# Side-chain replacements in a minibinder against an ArsR-family regulator

The target was a bacterial transcriptional regulator of the ArsR family. Its site was mostly helical, with nonpolar side chains flanked by polar and charged ones.

Target sequence: MEFDSAISAFSALSQETRLQALRLLVKKGPGGLSAGALAEALGVSAPTMSFHLKELANAGLVLSRKTGRSVIYAADYAGVRALVDFLLADCCQGDPRLCGPYVIKEKQETAV

Starting binder, an 89-residue design with three helices at the interface: SNAYEELVEQFERAFENASEEERRRMGSRAMERLEEALDRIIERLREENGDNEELLRRRRRVKDLIKEFIAELMQEGMERVRERRRRRQ

All structures and binding effects described here were model predictions, and experiments might give different results. Each variant was built from, and compared with, the best design up to that point, termed the reference.

## 1. R58→F

The R58→F variant was predicted to engage the target about as strongly as the reference, which was retained. In binder helix 3, R58 had rested against target S14. The phenylalanine also reached target L13, but the binder adopted a different pose, and the added nonpolar contact brought no evident benefit.

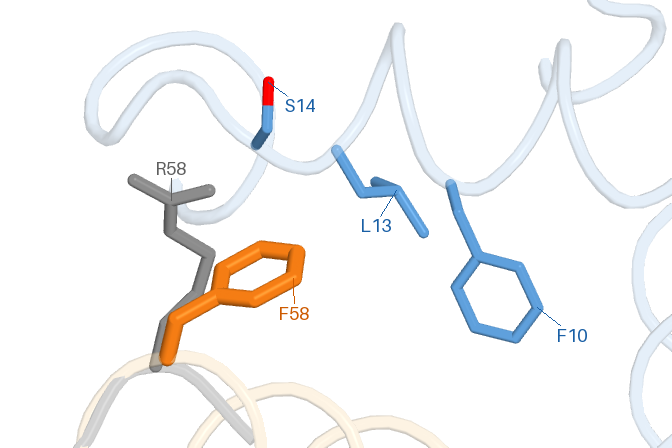
R58→F near target F10, L13 and S14, with the old binder laid onto the new pose (old side chain gray, new one orange, target residues blue). Only one of the repeated predictions is pictured each time, with dashes for its possible hydrogen bonds; the text counts only contacts that most of the models share.

## 2. A37→W, L38→F and R59→L

For A37→W, L38→F and R59→L together, the computed effect on binding was negative, and the variant was dropped. In helix 2, A37 had touched target L87, whereas tryptophan met target L88, C91 and L98. F38 lost the leucine's contacts with target F10 and L87, and L59 in helix 3 stayed against target F10 but could not hydrogen-bond to target S14. The pose shifted, separating binder Y4 from target V26 and K27. The larger rings may have crowded helix 2, although no replacement was tested alone.

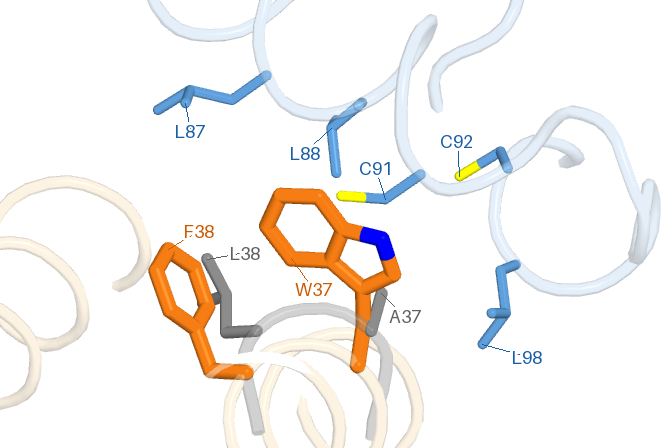
A37→W and L38→F near target L87, L88, C91 and L98, with the old binder laid onto the new pose.

## 3. Y4→L

Y4→L produced much weaker predicted binding and was discarded. In helix 1, Y4 had lain against target V26 and K27 and formed a backbone-to-backbone hydrogen bond with V26. Leucine touched target V26 and Y77 but lost that bond and the K27 contact, and binder R59 lost its bond to target S14. Since leucine offers the same backbone groups, the aromatic ring probably helped hold the main chain in place.

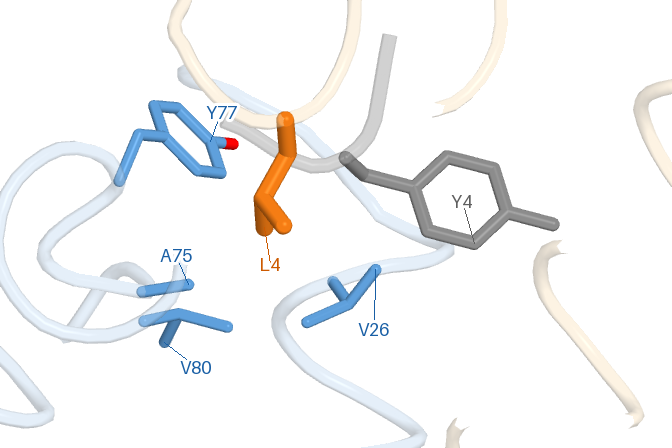
Y4→L near target V26, Y77 and V80, with the old binder laid onto the new pose.

## 4. R59→Y, R61→V and E68→L

The combination of R59→Y, R61→V and E68→L amounted to a large downgrade in modelled binding and was rejected. Within helix 3, R59 had contacted target F10 and S14, R61 had grazed target E16, and E68 had made no consistent contact. The variant could not be placed reliably on the target, so new contacts could not explain the result.

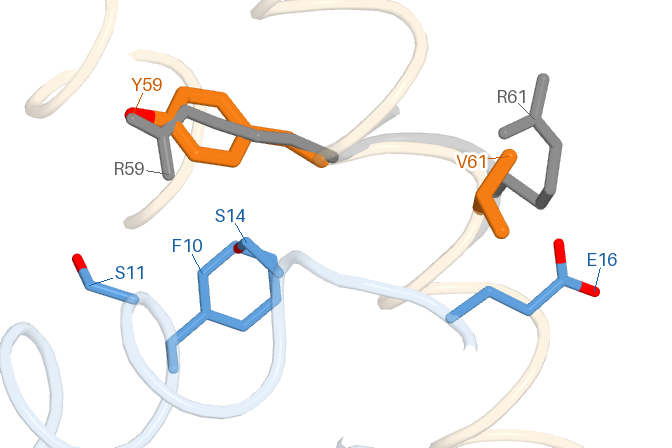
R59→Y and R61→V near target F10, S14 and E16, with the variant laid onto the earlier design's pose.

## 5. R33→M, R44→E and L45→V

The variant carrying R33→M, R44→E and L45→V, all in helix 2, was predicted to engage the target less strongly than the reference and was not kept. Position 33 moved from target C91 to D90. R44 had covered target F3 and I7, but glutamate only brushed I7, and V45 lost the leucine's contacts with target I7 and F10. The pose also shifted. Together, the shorter side chains plausibly left this nonpolar patch poorly covered.

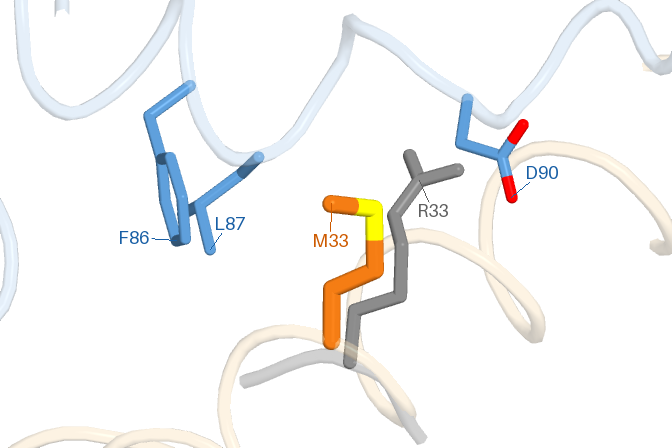
R33→M near target F86, L87 and D90, with the old binder laid onto the new pose.

## 6. Q10→L, R59→H and V62→I

With Q10→L, R59→H and V62→I, the computed effect on binding was strongly positive, and this variant became the reference. In helix 1, Q10 had hydrogen-bonded to target Y77 and touched target R81; leucine instead lay against target R81, V84 and Y102. In helix 3, H59 only skimmed target S14, losing the arginine's hydrogen bond. V62 had met target F10, L13 and S14, while isoleucine met S14, Q15 and E16. Added nonpolar packing may have outweighed the lost hydrogen bonds, but the individual contributions were not resolved.

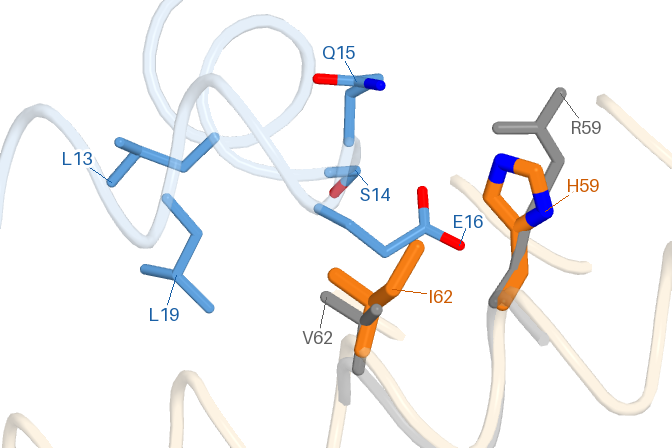
V62→I and R59→H near target L13, S14, Q15 and E16, with the old binder laid onto the new pose.

## 7. E6→R

E6→R yielded tighter predicted binding and was carried into the reference. This helix 1 position kept its contact with target Y77, and arginine added a hydrogen bond to the backbone of target V112. Its length and positive charge probably suited the target's C-terminus, although a contact with a chain end may be mobile.

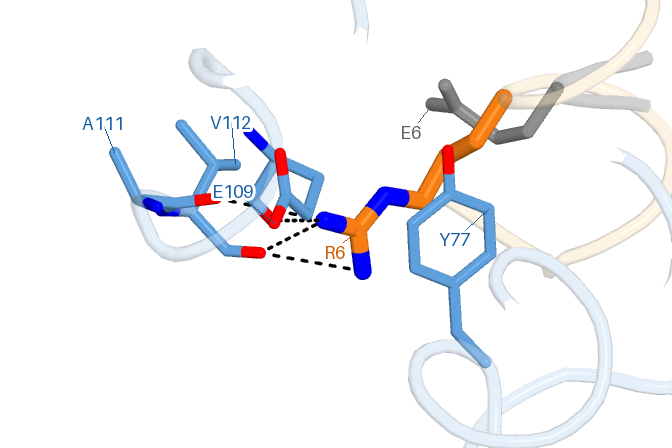
E6→R near target Y77, E109 and V112.

## 8. N2→W, A14→I and I41→L

N2→W, A14→I and I41→L were jointly about neutral for modelled binding and were not adopted. In the binder's N-terminal loop, N2 had touched target K27 and hydrogen-bonded to its backbone. Tryptophan kept both interactions, bonded to the backbone of target V26 and reached target G29 and P30, while binder A3 lost its own bond to V26. I14 in helix 1 still touched target Y102. In helix 2, L41 preserved the contacts with target F3, A6, I7 and F10 and added F86. The broader contact gave no net advantage.

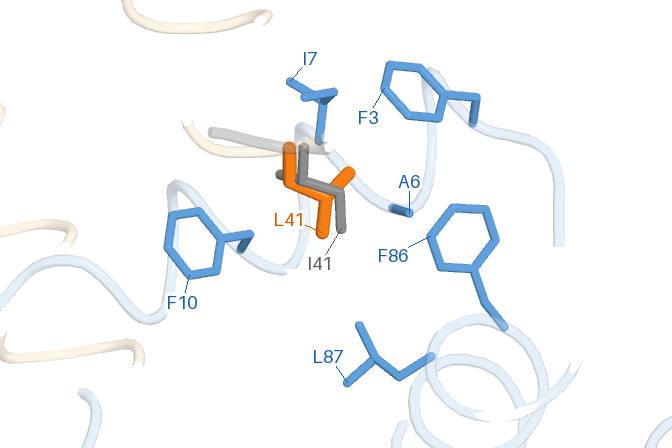
I41→L near target F3, A6, I7, F10 and F86.

## 9. N2→L, R61→H and I62→E

The N2→L, R61→H and I62→E variant was expected to engage the target less strongly than the reference and was set aside. L2 lost the hydrogen bond to target K27, and H61 lost the arginine's salt bridge with target E16. In the current reference, I62 sat against target F10, L13 and S14, whereas glutamate met only S14 and Q15. The pose shifted. Trading a nonpolar side chain for an acid near target E16, while removing a positive charge, was a plausible but unisolated cause.

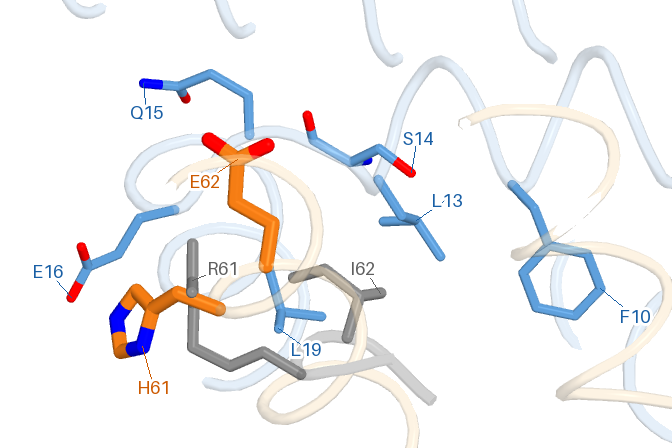
I62→E and R61→H near target F10, L13, S14, Q15 and E16.

## 10. N2→S

The computed effect of N2→S on binding was essentially flat, so asparagine was kept. Serine still touched target K27 but no longer bonded to its backbone, and binder I62 gained contact with target L19. The hydrogen bond from this loop position therefore appeared dispensable.

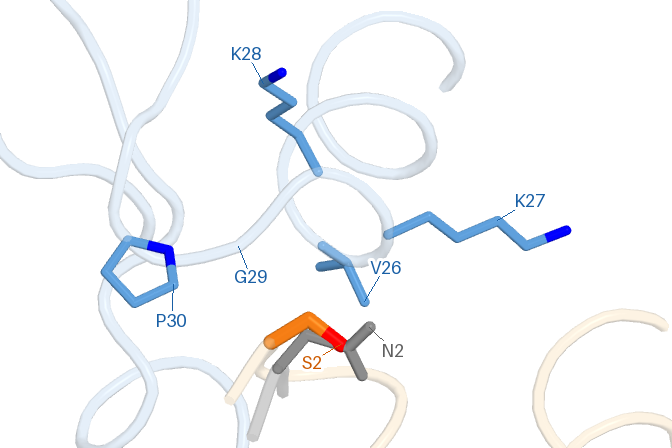
N2→S near target V26, K27 and K28.

## 11. I41→F

I41→F gave much weaker predicted binding and was rejected. Phenylalanine retained the isoleucine's contacts with target F3, A6, I7 and F10 and added F86 and L87. Elsewhere, binder N2 lost packing with target K27, binder A3 lost its bond to target V26, and binder H59 left target F10. Because leucine had been tolerated here in variant 8, the rigid ring was probably too bulky and disturbed the wider interface.

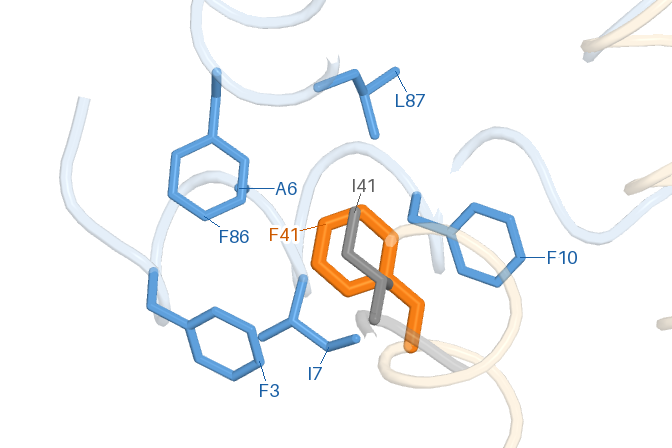
I41→F near target F3, I7, F10, F86 and L87.

## 12. F69→L

F69→L was roughly neutral for modelled binding and was not carried forward. In helix 3, F69 had spanned target R23 and V26, while leucine reached only R23. Binder E72 lost its salt bridges with target R23 and K27, and binder R40 gained contact with target F3. Neither the ring nor those salt bridges seemed essential.

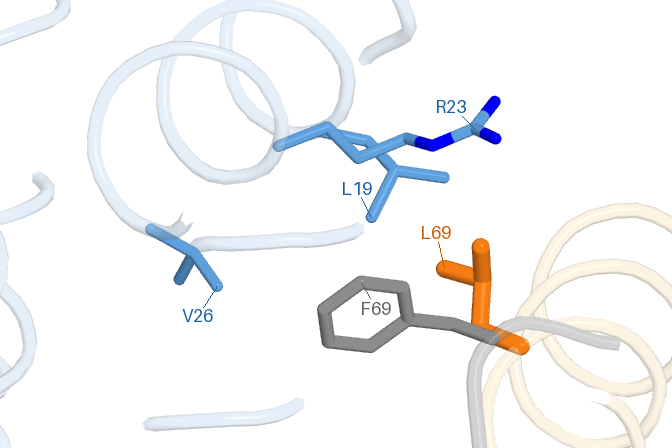
F69→L near target L19, R23 and V26.

## 13. L10→I

The L10→I variant was predicted to engage the target about as well as the reference, which stayed unchanged. L10 in the current reference leaned on target R81, and isoleucine additionally reached target Y102 and I104. Either aliphatic shape appeared to suit this helix 1 position.

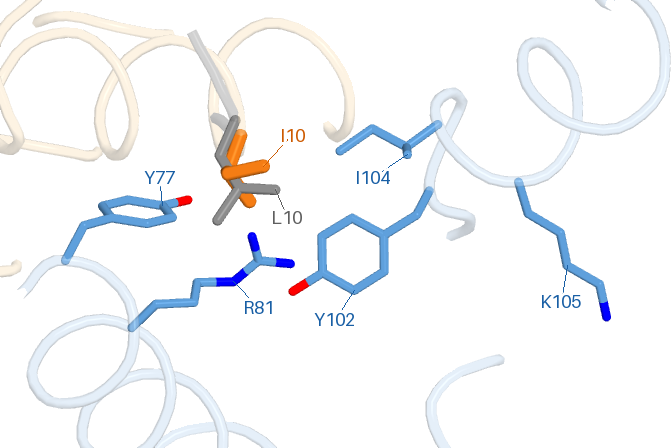
L10→I near target R81, Y102 and I104.

## 14. G77→A

For binder G77→A, computed binding was about level with the reference, and glycine was kept. Alanine generally favors helices, but neither residue at this helix 3 position made lasting contact with the target. Binder L7 gained contact with target R81 and binder F69 lost target V26, without net consequence.

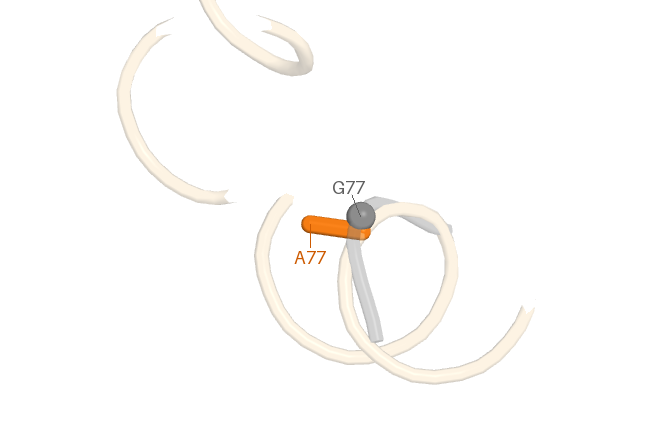
G77→A, with no target residue close enough to be drawn.

## 15. S1→I

S1→I left predicted binding essentially unaltered and was not adopted. Both residues, at the binder's N-terminus, only grazed target P30, so the added nonpolar surface probably remained exposed.

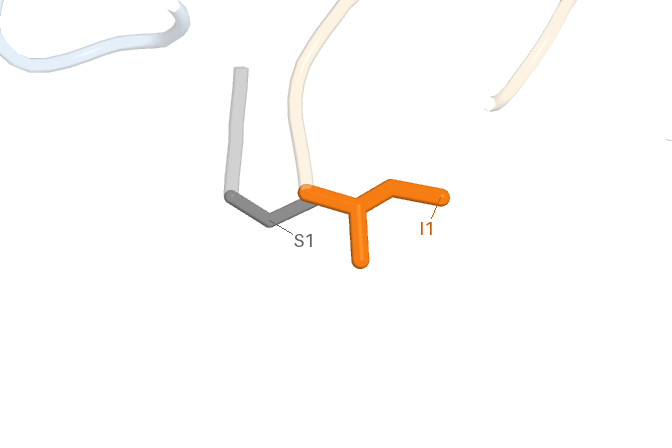
S1→I, with no target residue close enough to be drawn.

## 16. A14→M

A14→M was close to neutral for modelled binding, and alanine was retained. A14 in helix 1 had touched target Y102, whereas the longer methionine found no stable partner. Binder R33 gained contact with target D90, and binder F69 lost target V26. The small Y102 contact apparently contributed little.

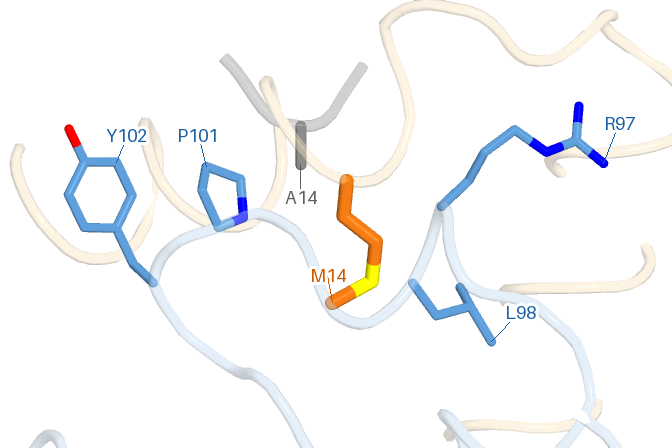
A14→M near target L98, P101 and Y102.

## Final design and what the predictions favored

Variant 7 was the best design overall, combining E6→R, Q10→L, R59→H and V62→I. Its predicted binding was far better than that of the starting binder, and its interface was modelled with confidence.

Final sequence: SNAYERLVELFERAFENASEEERRRMGSRAMERLEEALDRIIERLREENGDNEELLRRHRRIKDLIKEFIAELMQEGMERVRERRRRRQ

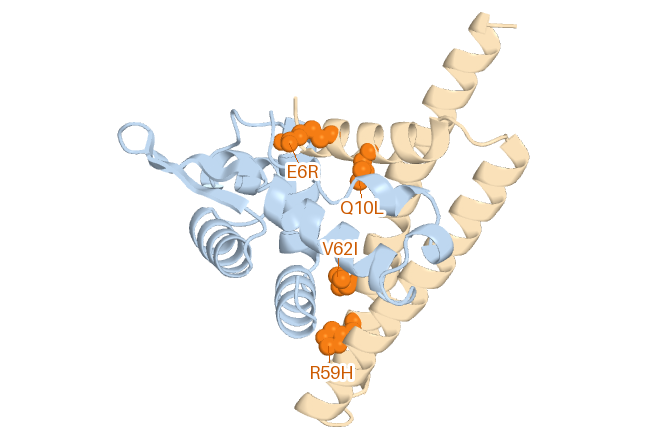
The final complex, with the target pale blue, the binder pale orange and side chains that differ from the start as orange spheres.

The predictions favored aliphatic side chains over the target's nonpolar patch of F3, A6, I7, F10, L13 and L87, supplied by binder L34, L38, I41, I42, L45, I62 and I66. At the interface's edges, they favored tyrosine at binder position 4 against target V26 and K27, arginine at 6 toward the target's C-terminus, and leucine or isoleucine at 10 beside target R81. Binder R40, R44 and R61 complemented target D90, D4 and E16, though none was tested alone. Binder positions 1, 2, 14, 58, 69 and 77 tolerated substitution without clear gain.

The clearest changes to avoid were phenylalanine at binder position 41 and leucine at 4. Less certainly, because they came in combinations, the predictions disfavored large rings at 37 and 38, shorter side chains at 44 and 45, and an acid at 62. Throughout, fit appeared to matter more than the number of target residues touched.